Researcher: An arginine on a target loop sits among acidic and aromatic binder side chains, in a site rich in positive charge. The target is a toxin-antitoxin system protein from Mycobacteriales, or possibly one domain of it, and the binder is a helical minibinder of 92 residues.

Target: MAGRPHKGDRALIQTRPFDEVLHLVIGRQHAAGIKELSPYLADVLAIHVGREDLVAELGQRQSLPLDQDTDDLLAPYPGRRTLVQTRPHREVWTAVHERQKSAGVSSVSQYVADVLAMHVGREDLVVELGRKEGLPLAM

Starting binder: SEEELIEKLRKVLEPVVREFGKSKGYSEAFIEEMLEEAVNAALLYVRDDGDFEDVDDSIIEVAKESFLEFLEAGGELDEESKKLIEELFAKQ

Predicted complex (target, then binder):
Amino acid sequence: MAGRPHKGDRALIQTRPFDEVLHLVIGRQHAAGIKELSPYLADVLAIHVGREDLVAELGQRQSLPLDQDTDDLLAPYPGRRTLVQTRPHREVWTAVHERQKSAGVSSVSQYVADVLAMHVGREDLVVELGRKEGLPLAM
Amino acid sequence: SEEELIEKLRKVLEPVVREFGKSKGYSEAFIEEMLEEAVNAALLYVRDDGDFEDVDDSIIEVAKESFLEFLEAGGELDEESKKLIEELFAKQ
């Protein structure tokens, strides 16, 4: 019992979303009644990779489209990013890594930052995801 | 409390993170930032598992496992670094 065993069904993801995206994500977290950011992000990623069975706290899987909320906020973007960290289920972690590689995004950190931007309706703040997605990948 | 947990995690992590960063030639500013981020990762490791009130008995193992995960998530973990980290924590 010394040295508590690692709970081997979770693994760490780091990401640095723009502050504007992060603020919107936190707003959704609070609206969903989830007290901590890390579990909220883990659930968002589980849904993103199609593993709703691994969602722990996010209530109904109700993605209201946050569409057409996209003002052009290009001009005074703060440029600041804040590191956030989450510990999704290992199967979700693995699927995120597989999707990052399939999408050709340079890192999991950037992949997840782009996913979060899309999650909150800020596709204008996506940096890498989808830049070459007009071509289906044969392999 | 959370503040007490953060201080305990920092106390264990700081000497290891600094020595690892020094061995990699990282700047002092980068090491300071990495330490802050590593402490947060360790906090999540404990808090997401919901069992932090027993962490005192496992503090070194928690710090080690969380830091290895932190380096892996940042793309900085290879076999050589893993061995170094295990050695540094064994000296605690």
């Amino acid at each position: 019992m010394a040295g508590r065993p690692h709970k081997g069904d979770r693994a760490l993801i780091q990401t640095r979303p723009f502050d504007e995206v992060l603020h919107l994500v936190i707003g959704r977290q609070h609206a969903a009644g989830i007290k901590e950011l890390s579990p909220y992000l883990a659930d968002v990623l589980a849904i993103h990779v199609g593993r709703e069975d691994l969602v722990a706290e996010l209530g109904q899987r109700q993605s209201l489209p946050l569409d057409q909320d996209t003002d052009d906020l290009l001009a005074p973007y703060p440029g600041r990013r804040t590191l956030v960290q989450t510990r999704p289920h290992r199967e979700v972690w693995t699927a995120v890594h597989e999707r990052q590689k399939s999408a050709g995004v340079s890192s999991v950190s950037q992949y997840v930052a782009d996913v979060l931007a899309m999650h909150v309706g800020r596709e204008d703040l996506v940096v890498e995801l989808g830049r070459k997605e007009g071509l289906p990948l044969a392999m | 409390s959370e503040e007490e947990l953060i201080e305990k995690l920092r106390k264990v992590l700081e000497p290891v993170v600094r020595e690892f960063g020094k061995s990699k030639g990282y700047s002092e500013a980068f090491i300071e930032e990495m330490l802050e981020e590593a402490v947060n990762a360790a906090l999540l490791y404990v808090r997401d598992d919901g069992d932090f009130e027993d962490v005192d008995d496992s503090i070194i193992e928690v710090a080690k496992e969380s830091f290895l995960e932190f380096l892996e998530a940042g793309g900085e973990l290879d076999e050589e670094s893993k061995k170094l980290i295990e050695e540094l924590f064994a000296k605690q």

Modeller: That residue is the target's Arg87. Every structure and outcome here is computed by a prediction model, with nothing measured in an assay. Each step is compared with the reference, the best design up to that point.

Researcher: What does Ala73Gln do in the binder's helix 3?

Modeller: It gives a large predicted loss. Ala73 rests against the target's Leu12 and Gln14, and with glutamine the complex has no reliable arrangement. A methyl group probably fits where a longer polar side chain cannot.

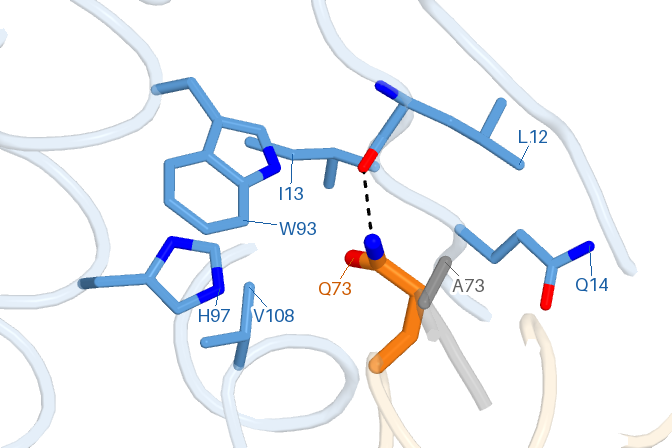
Ala73Gln near target Leu12, Ile13 and Gln14, with the old side chain gray, the new one orange and target residues blue. The close-ups each come from a single predicted structure, whose polar contacts are dashed; the text follows the consensus of the predictions, so the two can differ.

Researcher: And Glu37Lys, in helix 2?

Modeller: It is predicted to weaken binding greatly. Glu37 forms a salt bridge with target Arg16, lies against Leu83 and has a backbone hydrogen bond to Gln85. The lysine variant cannot be placed with confidence, plausibly because it brings positive charge toward Arg16.

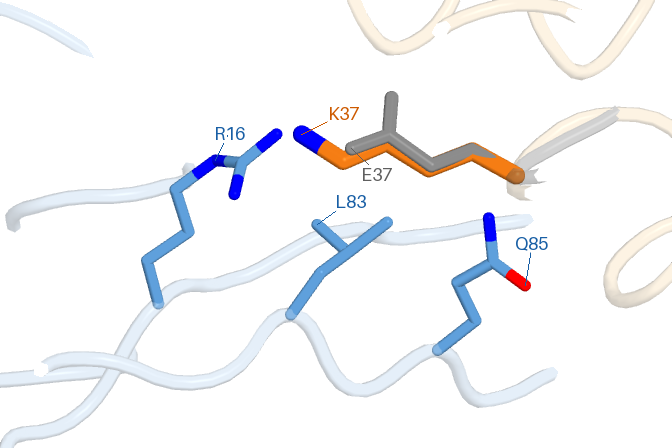
Glu37Lys laid onto the earlier pose, with target Arg16, Leu83 and Gln85.

Researcher: How does Asp49Glu fare, further along that helix?

Modeller: It scores far below the reference. Asp49 only grazes target Lys7, yet adding a methylene leaves the binder's placement uncertain. The charge is unchanged, and that faint contact does not explain the result.

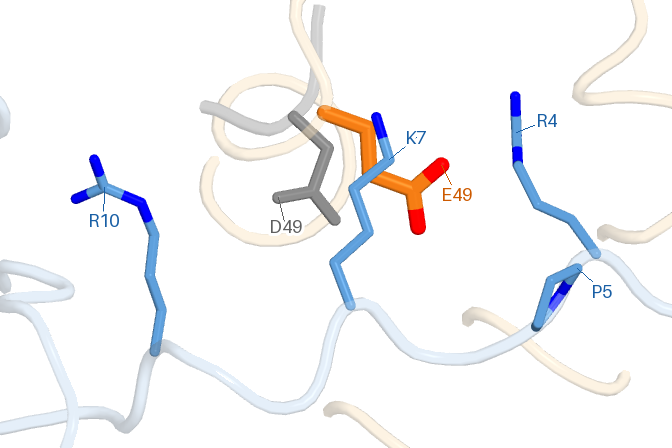
Asp49Glu laid onto the earlier pose, with target Arg4, Pro5, Lys7 and Arg10.

Researcher: What about Arg47His, also in helix 2?

Modeller: The predicted effect is strongly negative. Arg47 makes a salt bridge with target Glu36, the acidic exception among many basic residues, and histidine yields no dependable complex. Being shorter and mostly neutral, it may be a poor substitute for a long, positive side chain.

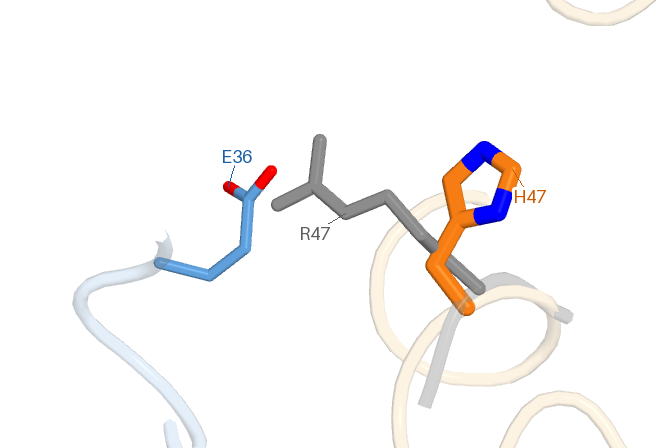
Arg47His beside target Glu36.

Researcher: Back in helix 3, what happens with Ala73Leu?

Modeller: That variant is a much poorer predicted binder. Alanine's fit against target Leu12 and Gln14 gives way to an unresolved interface. Since hydrophobic leucine and polar glutamine both fail, size is the likelier problem.

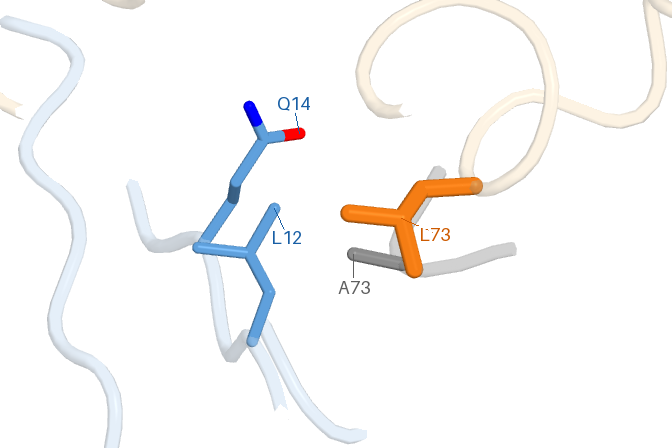
Ala73Leu with target Leu12 and Gln14.

Researcher: And Phe52Trp, in the loop after helix 2?

Modeller: It brings a large predicted loss. Phe52 has no lasting contact with the target, and the tryptophan variant has no trustworthy placement. The larger ring might disturb the binder's own packing, but the contacts offer no explanation.

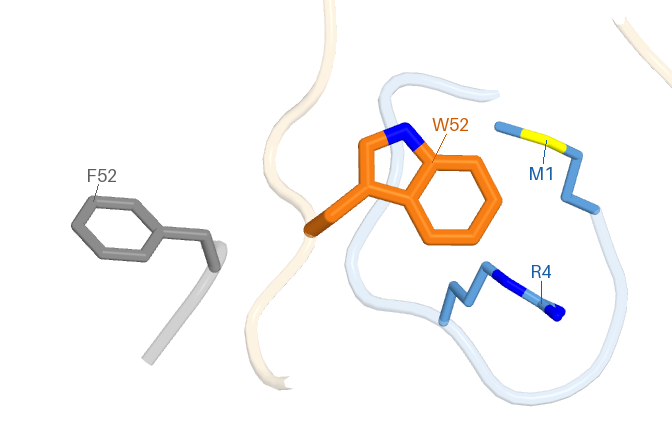
Phe52Trp with target Met1 and Arg4.

Researcher: What comes of combining Asp57Tyr/Glu69Tyr/Phe70Leu/Ala73Trp in helix 3?

Modeller: Together they score far below the reference. Asp57 has no regular target partner, but Glu69 touches the target's Ala11 and Leu12 and pairs with Arg87. Phe70 meets target Gln14 through packing and a backbone hydrogen bond, next to Ala73. The new contacts cannot be read reliably. Lost charge and crowding at position 73 are both plausible, though no single mutation can be blamed.

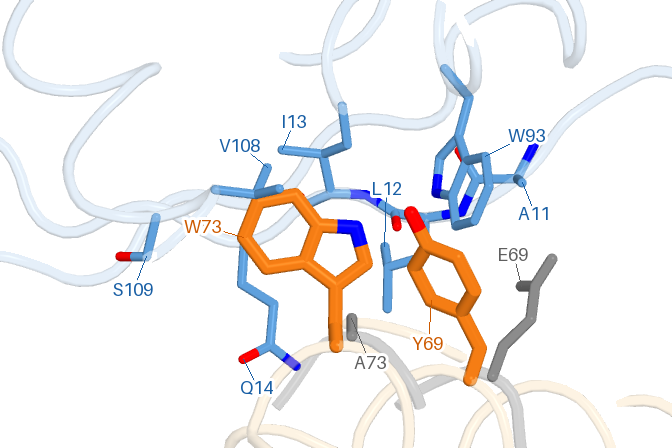
Glu69Tyr and Ala73Trp laid onto the earlier pose, with target residues including Ala11, Leu12 and Gln14.

Researcher: What does Glu69Gln do alone?

Modeller: Its predicted effect is negative. Glutamine keeps roughly the shape that fits against target Ala11 and Leu12, but lacks the charge for a salt bridge to Arg87, and the complex becomes uncertain. This suggests that the charge itself matters.

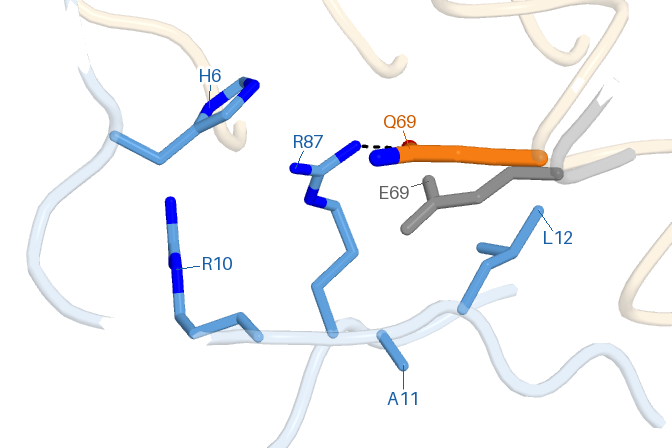
Glu69Gln with target His6, Arg10, Ala11, Leu12 and Arg87.

Researcher: How about Val62Ile, in the same helix?

Modeller: It is predicted to weaken binding sharply. Val62 makes no consistent target contact, and isoleucine leaves the binder without a clear position. The contacts do not show why an extra carbon costs so much.

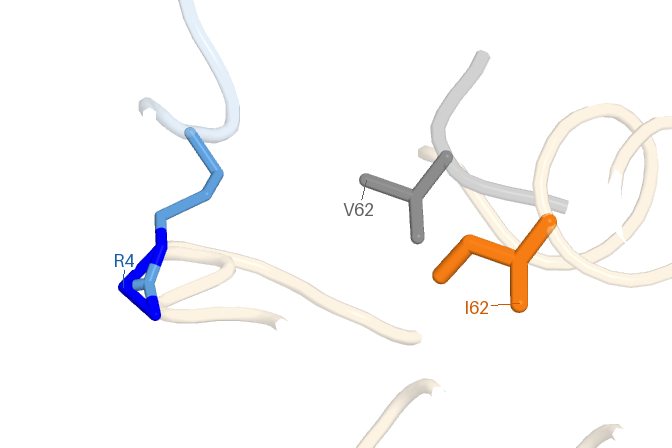
Val62Ile with target Arg4.

Researcher: And Val62Glu?

Modeller: That is a predicted gain, and the variant becomes the reference. Where valine had no steady partner, Glu62 forms a salt bridge with target Lys7. A carboxylate can complement this basic loop as neither valine nor isoleucine can, which probably accounts for the gain.

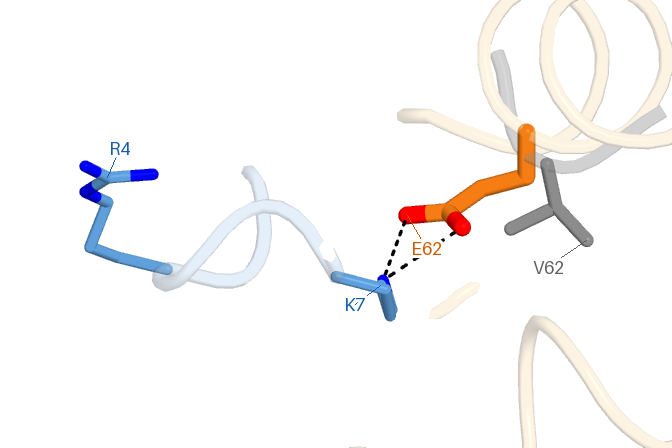
Val62Glu with target Arg4 and Lys7.

Researcher: With Glu62 carried forward, what does Glu69His do?

Modeller: It makes a far poorer predicted binder. In this reference, Glu69 lies against target Leu12, hydrogen bonds to its backbone and pairs with Arg87. Histidine gives no credible arrangement, presumably because its ring supplies neither the negative charge nor the same hydrogen bond geometry.

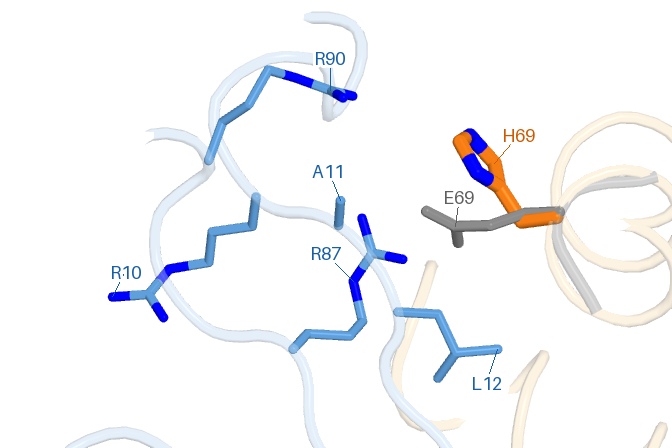
Glu69His laid onto the earlier pose, with target Arg10, Ala11, Leu12, Arg87 and Arg90.

Researcher: What about its neighbour, with Phe70Thr?

Modeller: The predicted loss is large. Phe70 has packing and a backbone hydrogen bond with target Gln14, while the threonine complex is too uncertain to interpret. Threonine offers much less packing surface, and its branching near the backbone suits helices poorly, so either could contribute.

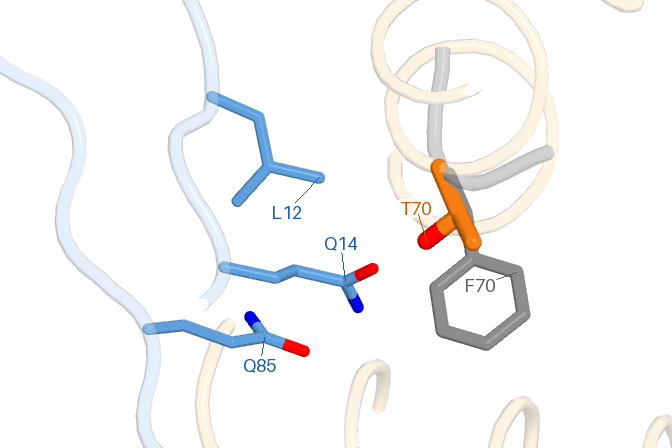
Phe70Thr with target Leu12, Gln14 and Gln85.

Researcher: How does Asp48Leu fare in helix 2?

Modeller: It scores far below the reference. Asp48 sits against target Arg10 and Arg87 and makes a salt bridge with the latter. Leucine keeps the packing but loses the bridge. Covering these arginines with a hydrophobic group appears to be no replacement for matching their charge.

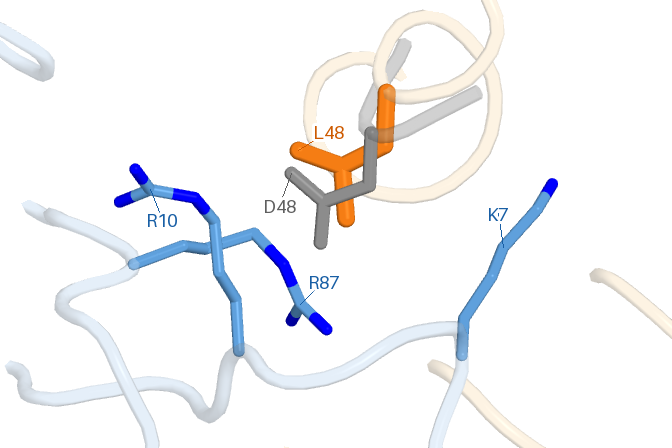
Asp48Leu with target Lys7, Arg10 and Arg87.

Researcher: And Glu37Asp, earlier in that helix?

Modeller: It is predicted to strengthen binding, so Asp37 joins Glu62 in the reference. Both acids touch target Leu83 and make the backbone hydrogen bond to Gln85, and the starting salt bridge to Arg16 is already absent before this step. The unchanged contacts do not explain the gain. Perhaps a shorter acid keeps a favorable charge with less flexibility to lose.

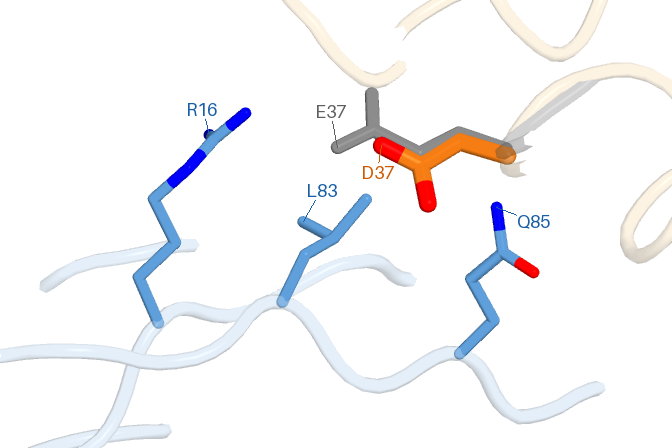
Glu37Asp with target Arg16, Leu83 and Gln85.

Researcher: What does Glu69His do on this background?

Modeller: The predicted effect is again strongly negative. Glu69 still links the target's Leu12 backbone and Arg87, and histidine leaves the interface undefined. Asp37 does not appear to compensate.

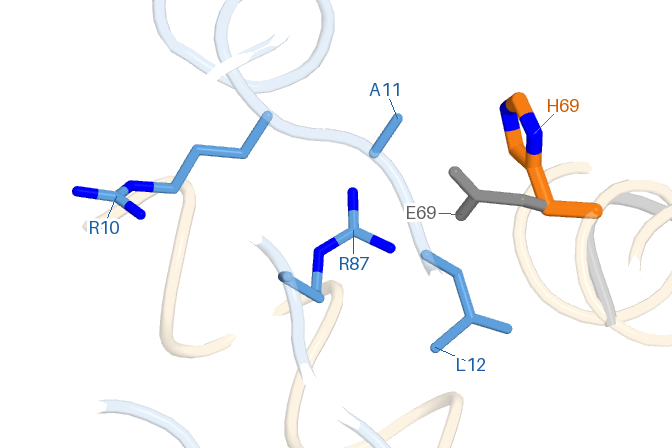
Glu69His laid onto the earlier pose, with target Arg10, Ala11, Leu12 and Arg87.

Researcher: What comes of Lys24Gln/Arg47Lys/Asp48Glu/Leu84Lys, spread over helices 1, 2 and 4?

Modeller: The combination is a better predicted binder, and all four mutations enter the reference. Positions 24 and 84 have no stable target contact before or after. Lys47 only brushes target Glu36, so the salt bridge that Arg47 made is dispensable here. Glu48 stays against target Arg87 and hydrogen bonds to Ser38, while the binder's Asp49 takes over Asp48's packing with Arg10 and salt bridge to Arg87. That rearrangement may help, but no mutation is isolated well enough to take the credit.

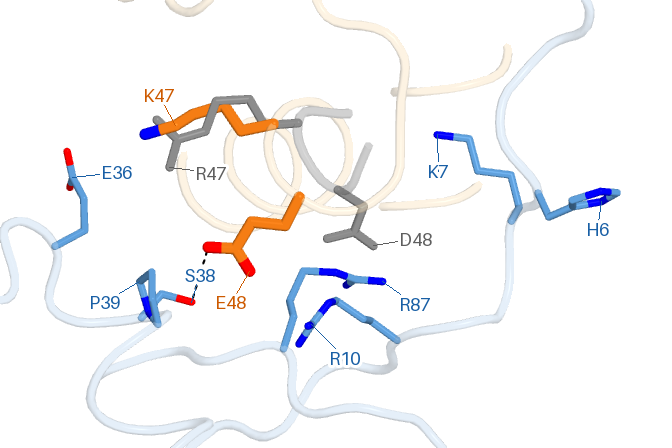
Asp48Glu and Arg47Lys with target residues including Arg10, Glu36, Ser38 and Arg87.

Researcher: And Glu69His with those four in place?

Modeller: Once more there is a large predicted loss. Glu69 has the same contacts with target Leu12 and Arg87, and the histidine variant cannot be positioned reliably. Asp49's bridge to that arginine apparently does not make Glu69 redundant.

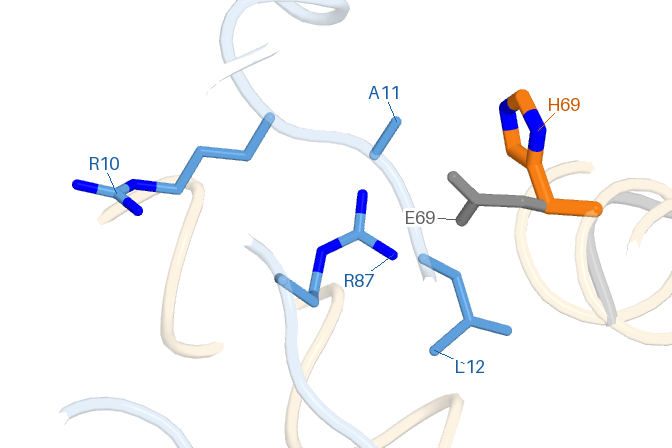
Glu69His overlaid on the earlier pose, beside target Arg10, Ala11, Leu12 and Arg87.

Researcher: What does Glu72Asp do in helix 3?

Modeller: It scores below the reference. Neither acid contacts the target consistently, but the interface shifts elsewhere. The binder's Glu48 leaves target Ser38 and Arg87 to lie against Arg10 and hydrogen bond to its backbone. Asp49 loses its packing with Arg10, and binder Tyr45 gains a backbone hydrogen bond to target Lys7. Aspartate is less suited to helices, so an indirect effect is possible.

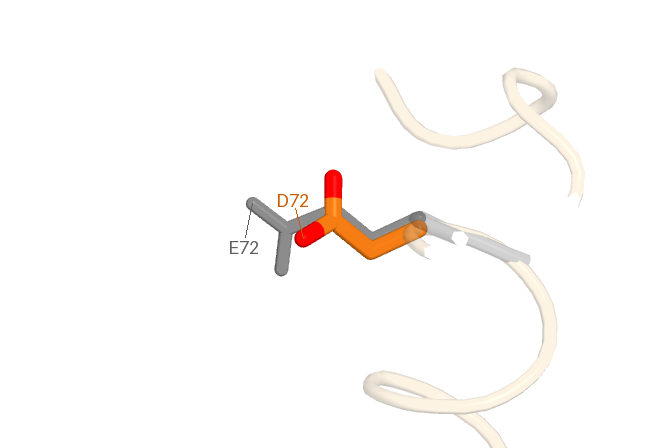
Glu72Asp, with no target residue close enough to be drawn.

Researcher: Which design is best overall?

Modeller: The one carrying Lys24Gln/Glu37Asp/Arg47Lys/Asp48Glu/Val62Glu/Leu84Lys. It is a far better predicted binder than the start, and its interface is modelled with confidence.

Final binder: SEEELIEKLRKVLEPVVREFGKSQGYSEAFIEEMLEDAVNAALLYVKEDGDFEDVDDSIIEEAKESFLEFLEAGGELDEESKKKIEELFAKQ

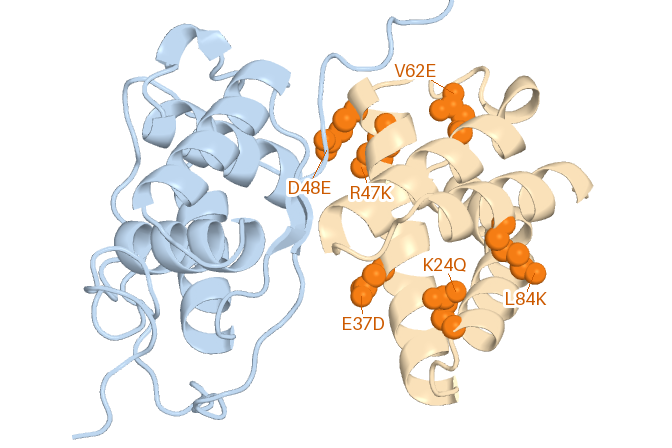
The whole final complex, with the target pale blue, the binder pale orange and side chains that differ from the start as orange spheres.

Researcher: So what does this target want from a binder?

Modeller: The predictions favor well-placed acids facing its basic loops. The binder's Asp49 and Glu69 pair with target Arg87 and hydrogen bond to the backbones of Arg10 and Leu12 respectively, while Glu48 reaches target Ser38. Glutamate is also favored at binder position 62, although its bridge to Lys7 is not a steady contact in the final complex. Length matters as well as charge: aspartate is preferred at 37 and 49, and glutamate at 72.

Around those charges, the predictions favor close packing. The binder's Asp37, Asn40, Ala41 and Leu44 meet target Gln85, and Leu44 and Tyr45 lie against Arg87, though positions 40, 41, 44 and 45 are never varied. Facing target Gln14, the preferred residues are phenylalanine at 70 and a small alanine at 73.

The changes to avoid, on these predictions, are added bulk at 73, loss of the acid at 48 or 69, lysine at 37, histidine at 47 and threonine at 70. Even mild-looking mutations without a steady target contact, such as Phe52Trp and Val62Ile, can bring large predicted losses.